Scientist: The target is a peroxiredoxin from Pseudomonadota: MPVPSETLGILLISGTHERAHYAFVLAAGAASLGRQVVLFATNEGCRALCADWSGLADAGRDAGVRAHGIAGIGDLRESATQLGARLIACEAGLRMAGIAPQALLKGVEVAGVATFLGAAKGQVITL

The starting minibinder is: QEEEEEEEEERIIRRLAEVFPQLIAHLGAAEEDGEEAVEEARRRWEAAIERVRRRMRRRRRRQ

A model of the two together, with the target as the first chain:
């Protein structure tokens, strides 16, 4: 089977811990398997890319996840980054959510959906 | 500034090492096909850690 070769796109729209957590599982997991990954967060999903992600709905669930030996959002997104994943916050999404770009985690790019569509030419997973 | 960068890199290395086994459950390690995925992930994870270590070693030698 020819290489998938294409960057895995992850579109994060939801601002809940449940969806954001699994978006980072997918990002770290796919990067671990050698896939190039671009995660694009928009709408309330932008909250997942803030340095302080406590604005996610149900953010308190993260402690429970970690108590079960499952990696939390902070560790997962750091791991994804170190494995080469691109994290992009939608410029319009930041404005919609009232998030100042200064609140973003270091290394997060700010761009529009055109950048995401140009980077994610293969499979796209939406959460 | 440089001391803060070294502390951050040490922290990153620790977290990467601690997170890998926690991610394995999501990769399907208990399944037959999952063993190959876990081994591939391990190699890439170790490479990521080594890249951070190399940055630390270069920084220390230039002080």

How does it sit on the target?

Colleague: It has two helices joined by a loop, but no reliable placement on the target. Every structure and binding effect we discuss is computed, not measured.

Scientist: What happens with the binder substitutions L23I and W45F, one on each helix?

Colleague: Neither old residue has assignable contacts. Computed binding goes down, and with no settled pose there is no structural explanation.

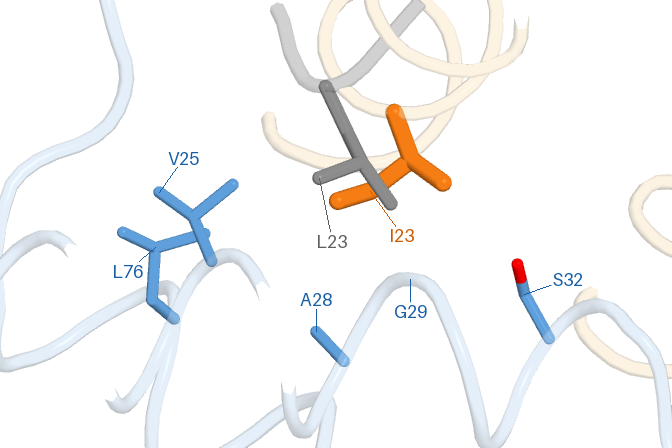
L23I near target Val25, Ala28 and Leu76, with the old side chain gray, the new one orange and target residues blue. The close-ups each come from a single predicted structure, whose polar contacts are dashed; only those that persist from model to model count as bonds in the text.

Scientist: And A37D, A41S, W45Q and A48L, all on the second helix?

Colleague: Their original contacts are also unknown. This set is predicted to weaken binding and leaves the placement uncertain, so the starting design remains the parent.

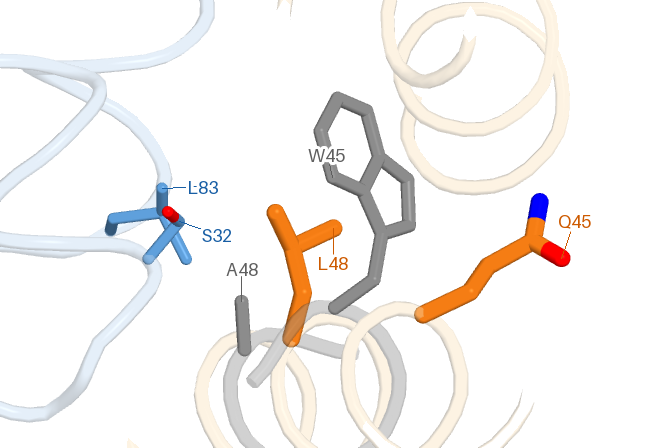
A48L and W45Q near target Ser32 and Leu83, with the old binder overlaid on the new pose.

Scientist: What about H26Y on the first helix, with R60A near the end of the second?

Colleague: Computed binding goes up, and this mutant becomes the parent. A defined pose appears, with Tyr26 against target Tyr22, Val25 and Ile70, while Ala60 makes no lasting contact. The larger aromatic ring plausibly suits that hydrophobic patch, though the two substitutions are not separated.

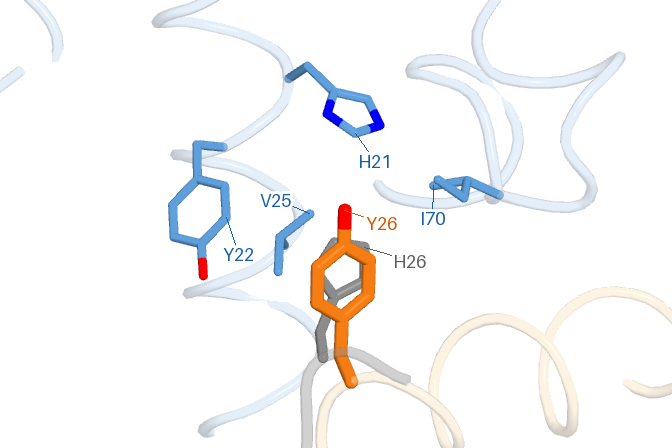
H26Y beside target His21, Tyr22, Val25 and Ile70.

Scientist: How does that parent respond to E6D, Q22K, R44N and W45F?

Colleague: Glu6 has no steady partner. Gln22 touches target Gly69 and hydrogen-bonds to the Ala71 backbone, Arg44 meets target Ser32 and Gly34, and Trp45 covers target Ser79 and Leu83. Computed binding is essentially unchanged, so the parent stays. Asn44 gains a hydrogen bond to the target's Ser32 backbone, and Phe45 also reaches Ser32. However, the Ala71 bond and binder Arg11's salt bridge to target Glu78 disappear, and binder Glu18 nears the like-charged target Asp75. Gains and losses may cancel.

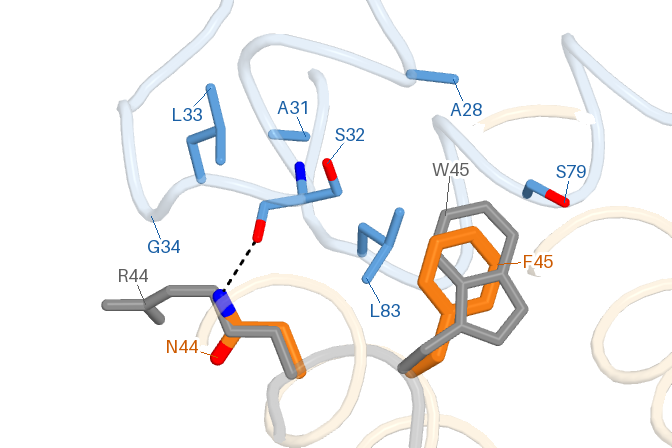
R44N and W45F near target Ser32, Ser79 and Leu83.

Scientist: Leu27 rests on target Gly29, and Trp45 on target Ser79 and Leu83. What do L27I and W45L do?

Colleague: They are predicted to weaken binding greatly, and the pose becomes uncertain. Leucine may cover too little of the ring's footprint, or isoleucine's branching may fit poorly.

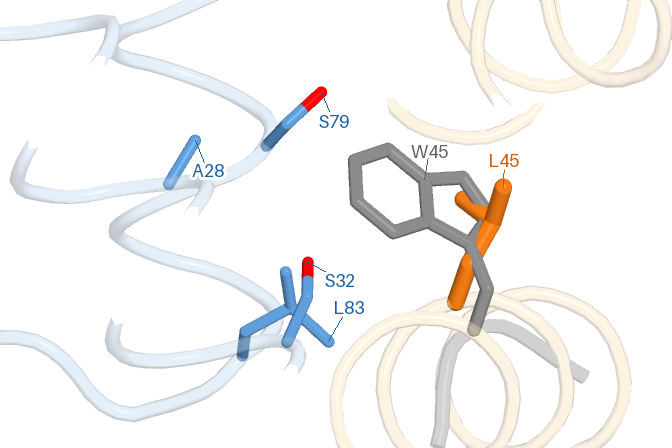
W45L overlaid on the parent's pose, near target Ser32, Ser79 and Leu83.

Scientist: What about L16Q, A37Y, R44F and R51Y?

Colleague: Leu16 lies against target Ser79 and Gln82, Ala37 grazes target Leu33, Arg44 meets target Ser32 and Gly34, and Arg51 hydrogen-bonds to the target's Gln82 backbone. Computed binding drops sharply, with no dependable pose. A polar residue at 16 may spoil packing, and the new rings may crowd the interface.

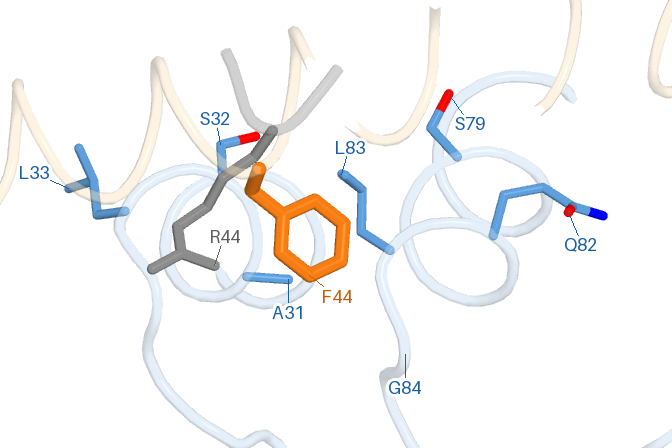
R44F overlaid on the parent's pose, near target Ala31, Ser32 and Leu33.

Scientist: And A17Q, Q22S, E31N and R44N?

Colleague: Binder Ala17 and Glu31 lack steady contacts, while Gln22 engages target Gly69 and Ala71, and Arg44 target Ser32 and Gly34. Computed binding goes down. The placement is too uncertain to identify a cause.

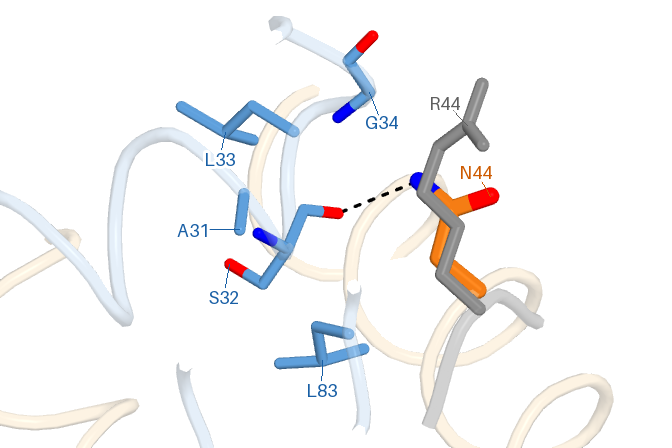
R44N beside target Ser32, Leu33 and Gly34.

Scientist: Suppose the substitutions are L16F, V19A, A41E and R55L.

Colleague: Leu16 contacts target Ser79 and Gln82, Val19 target Asp75, and Ala41 target Ser32, while Arg55 just brushes target Gln82. A large loss of binding is predicted, and no clear pose survives. Perhaps glutamate is too large and charged for the spot Ala41 occupies.

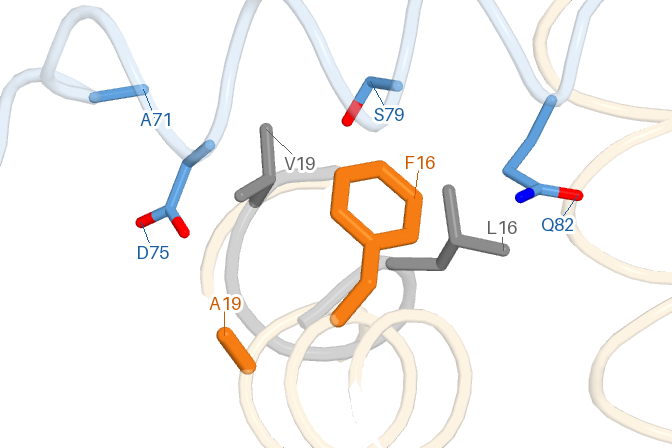
L16F and V19A overlaid on the parent's pose, near target Asp75, Ser79 and Gln82.

Scientist: L23Y, L27K, A37G and A41K replace residues beside target Ala28, Gly29, Leu33 and Ser32, respectively. What follows?

Colleague: Computed binding falls steeply, and the mutant cannot be placed reliably. This stretch of target helix has mostly small side chains, so close packing probably leaves little room for tyrosine or lysine. Glycine may also loosen the binder's helix.

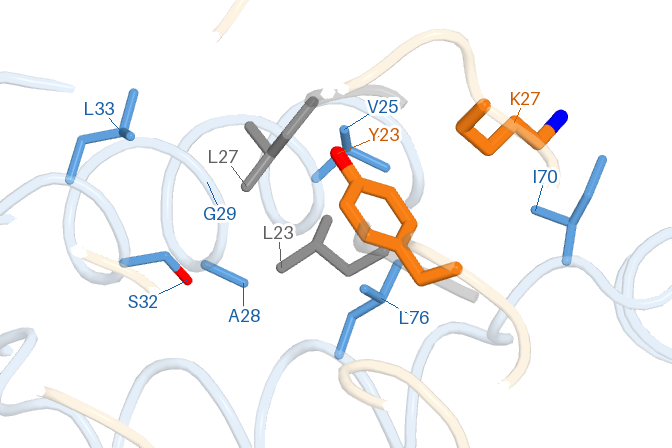
L23Y and L27K overlaid on the parent's pose, near target Ala28, Gly29 and Leu33.

Scientist: How about R15E, V19I, E40R and W45Y?

Colleague: Arg15 forms a salt bridge with target Asp75, which Val19 also touches. Glu40 skims target Ser32 and Leu33, and Trp45 covers target Ser79 and Leu83. The combination is predicted to weaken binding. Its pose is unresolved, but placing an acid opposite Asp75 is a plausible cost.

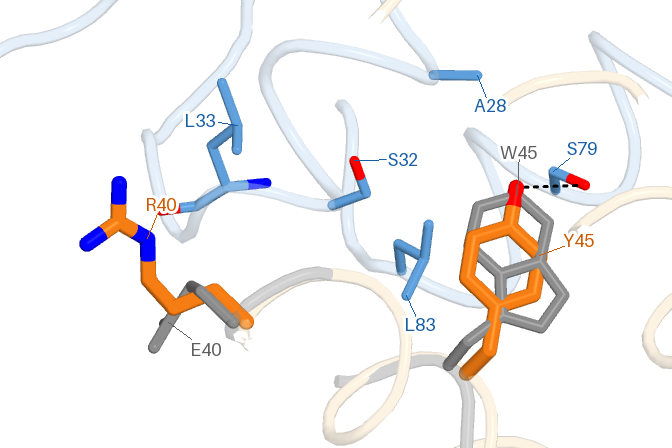
W45Y and E40R near target Ser32, Leu33 and Leu83.

Scientist: And L16R, R44I, R51T and V52L?

Colleague: Leu16, Arg51 and, faintly, Val52 all meet target Gln82. Leu16 also touches target Ser79, and Arg44 target Ser32 and Gly34. Computed binding goes far down, without a settled pose. Arginine may bring charge into a packed site, and threonine is probably too short to keep Arg51's hydrogen bond.

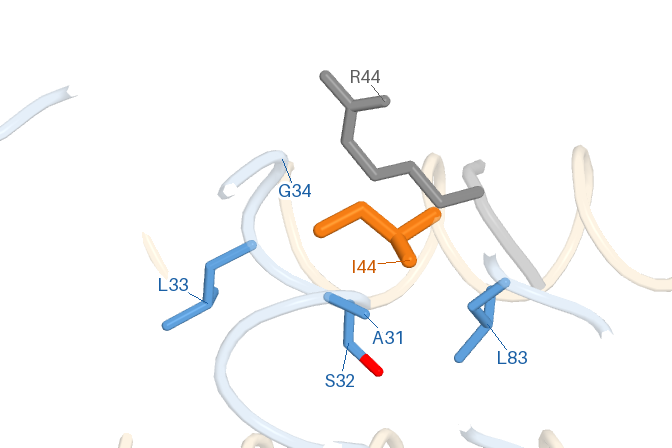
R44I overlaid on the parent's pose, near target Ser32, Leu33 and Gly34.

Scientist: What do R11E, R15K, Q22S and E40L give?

Colleague: Arg11 and Arg15 pair with target Glu78 and Asp75, Gln22 bonds to target Ala71, and Glu40 grazes target Ser32 and Leu33. Predicted binding is much weaker, and the new contacts cannot be assigned. Reversing a charge opposite that acidic patch may contribute.

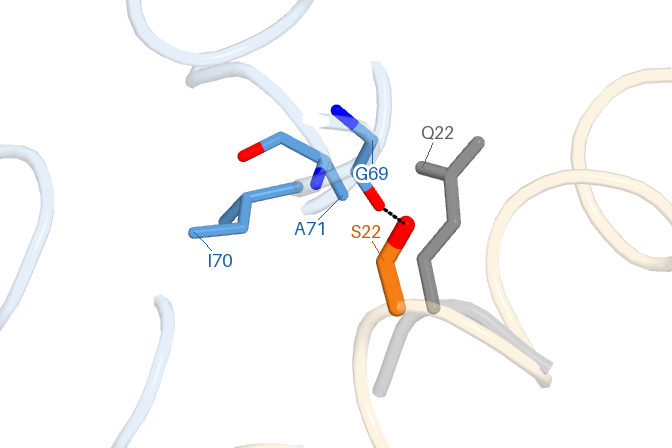
Q22S beside target Gly69, Ile70 and Ala71.

Scientist: What about E18R, G34T, R44N and W45F?

Colleague: Binder Glu18 and Gly34 have no steady partners. Arg44 meets target Ser32 and Gly34, and Trp45 target Ser79 and Leu83. Computed binding goes up, making this the parent. Arg18 forms a salt bridge with target Asp75, which Arg15 now packs against too. Asn44 hydrogen-bonds to the target's Ser32 backbone, Phe45 adds contact with Ser32, and Thr34 stays free. Arg11's salt bridge and Gln22's hydrogen bond are lost. R44N and W45F also occur in the earlier neutral mutant, which suggests the positive charge at 18 matters, although other substitutions differ too.

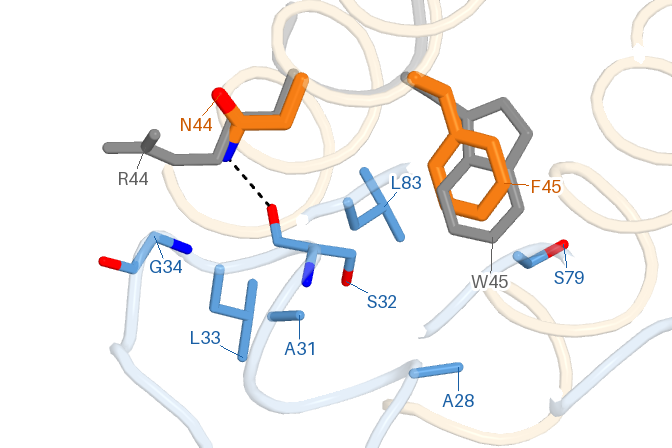
R44N and W45F beside target Ser32, Gly34, Ser79 and Leu83.

Scientist: How do L23Y, Y26K, F45I and A48E fare?

Colleague: Leu23 sits on target Ala28 and Gly29, Tyr26 on target Tyr22 and Val25, Phe45 on target Ser32, Ser79 and Leu83, and Ala48 on target Gln82. Computed binding drops heavily, and the pose is no longer defined. Removing both aromatic rings probably costs packing, while tyrosine may be oversized at 23.

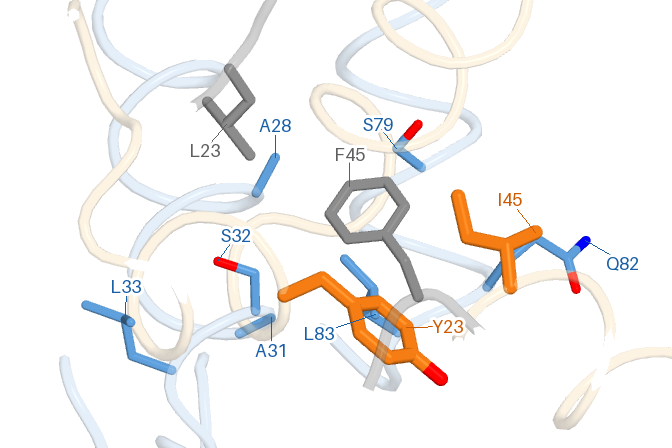
L23Y and F45I overlaid on the parent's pose, near target Ala28, Ser32 and Leu83.

Scientist: And V19A, Q22S, L23I and E40L?

Colleague: Val19 touches target Asp75 and Ser79, Gln22 the target loop from Gly69 to Ala71, Leu23 target Ala28 and Gly29, and Glu40 target Leu33. These substitutions are predicted to strengthen binding, and all carry forward. Ser22 restores the hydrogen bond to the Ala71 backbone, Ile23 also reaches target Leu76, Ala19 keeps only Asp75, and Leu40 rests on Leu33. Arg15 gains a hydrogen bond to the target's Gly74 backbone. Smaller residues at 19 and 22 may let the helix settle closer. Each substitution also appears in an earlier losing mutant, so context seems important.

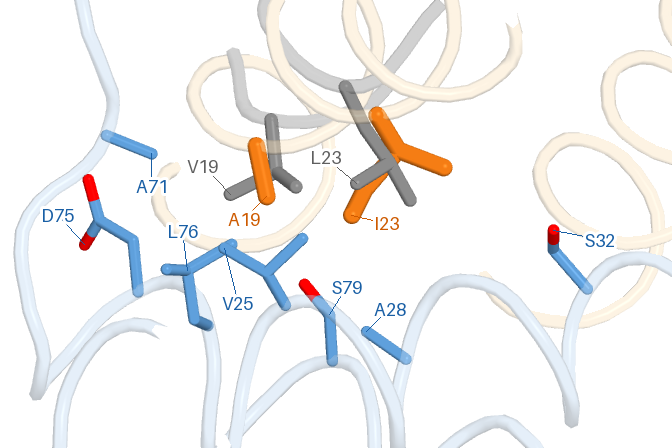
L23I and V19A near target Ala28, Asp75, Leu76 and Ser79.

Scientist: What happens with I12L, S22A, A37K and N44H?

Colleague: Ile12 lies against target Glu78 and Gln82, and Ala37 brushes target Leu33. Ser22 and Asn44 bond to the target backbone at Ala71 and Ser32. Computed binding goes down sharply. Leu12 and His44 retain those contacts, and Lys37 and His44 pack against Leu33. But Ala22 loses the hydrogen bond, and binder Arg15, Arg18 and Ala19 lose packing around target Gly74 and Asp75. The serine hydroxyl may help seat this helix, though its effect is not isolated.

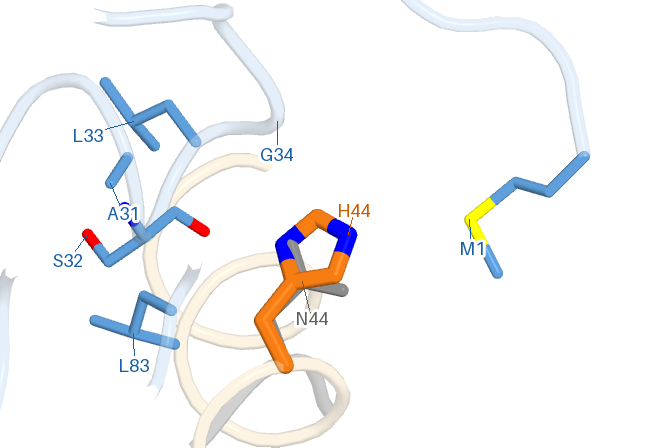
N44H beside target Ser32, Leu33 and Gly34.

Scientist: Neither Phe20 nor Arg61 steadily touches the target. What do F20M and R61A do?

Colleague: Computed binding rises, and this mutant becomes the parent. Neither new residue has a steady contact either. Elsewhere, Ile23 gains target Val25 and Ala48 eases off target Gln82. The helices may shift subtly, but direct contacts do not explain the gain.

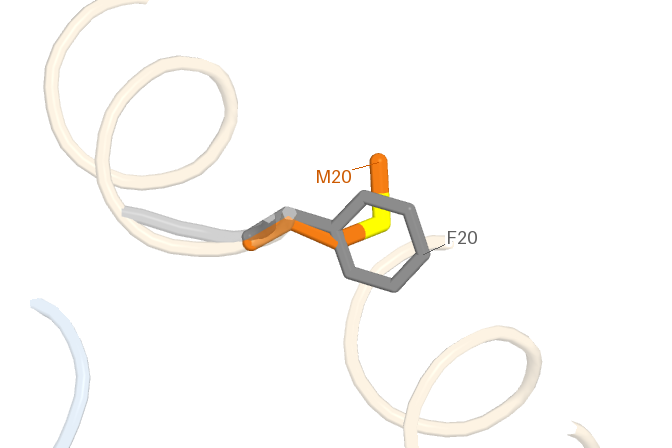
F20M, with no target residue close enough to draw.

Scientist: How about R15Y, L40M, A41Y and R51H?

Colleague: Arg15 engages target Gly74, Asp75 and Glu78, while Leu40, Ala41 and Arg51 meet target Leu33, Ser32 and Gln82, respectively. The set is predicted to weaken binding severely, leaving no trustworthy pose. Tyrosine cannot replace the salt bridge at 15 and may be too bulky at 41.

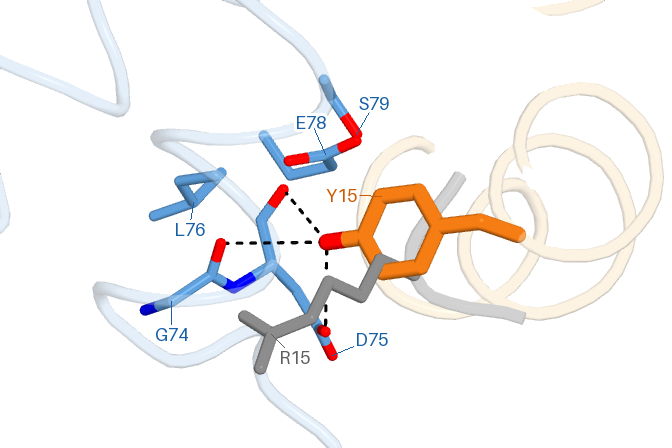
R15Y near target Gly74, Asp75 and Glu78.

Scientist: And Y26M, L27Y, A37Y and A48Y?

Colleague: Tyr26 covers target Tyr22, Val25 and Ile70. Leu27 now rests on target Leu33, which Ala37 grazes, and Ala48 skims target Gln82 and Leu83. Computed binding is far lower, and the placement becomes unclear. Losing the ring at 26 while adding bulk elsewhere may spoil the fit.

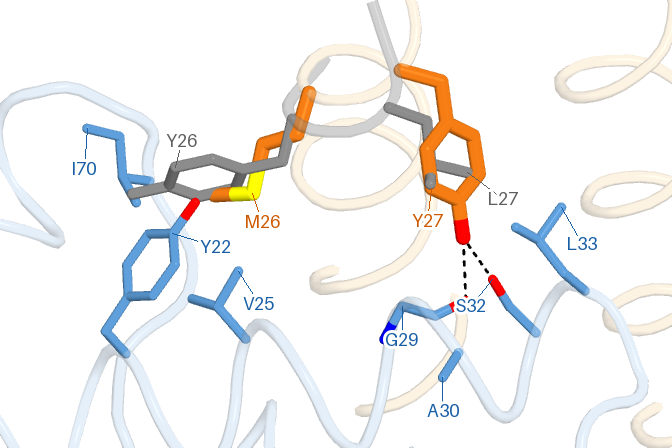
L27Y and Y26M near target Tyr22, Val25, Leu33 and Ile70.

Scientist: Which design is best overall?

Colleague: The one carrying E18R, V19A, F20M, Q22S, L23I, H26Y, G34T, E40L, R44N, W45F, R60A and R61A. Its computed binding is far above the start's, and its interface is confidently predicted. Its sequence is: QEEEEEEEEERIIRRLARAMPSIIAYLGAAEEDTEEAVELARRNFEAAIERVRRRMRRRAARQ

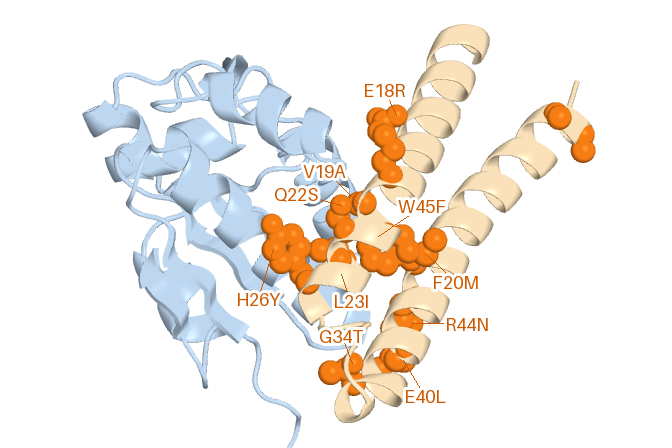
The final complex, with the target pale blue, the binder pale orange and side chains that differ from the start as orange spheres.

Scientist: So what does this target want from a binder?

Colleague: On the first helix, the predictions favor arginines at 15 and 18 facing target Asp75, and aliphatic Ile12 and Leu16 along target Glu78, Ser79 and Gln82. Small Ala19 accompanies Ser22, which hydrogen-bonds to the target's Ala71 backbone. Branched Ile23 fits among target Val25, Ala28, Gly29 and Leu76, and aromatic Tyr26 covers target Tyr22, Val25 and Ile70. Leu27 shares target Leu33 with Leu40 from the second helix.

On that helix, they favor small Ala41 against target Ser32, aromatic Phe45 over target Ser32, Ser79 and Leu83, and Asn44 and Arg51 hydrogen-bonding to the target backbone at Ser32 and Gln82.

They disfavor mutants with acids facing target Asp75 or Glu78, polar residues at 16, bulky residues at 23, 37, 41 or 48, or no aromatic ring at 26 or 45. Because the substitutions come in groups, each of these preferences is an inference.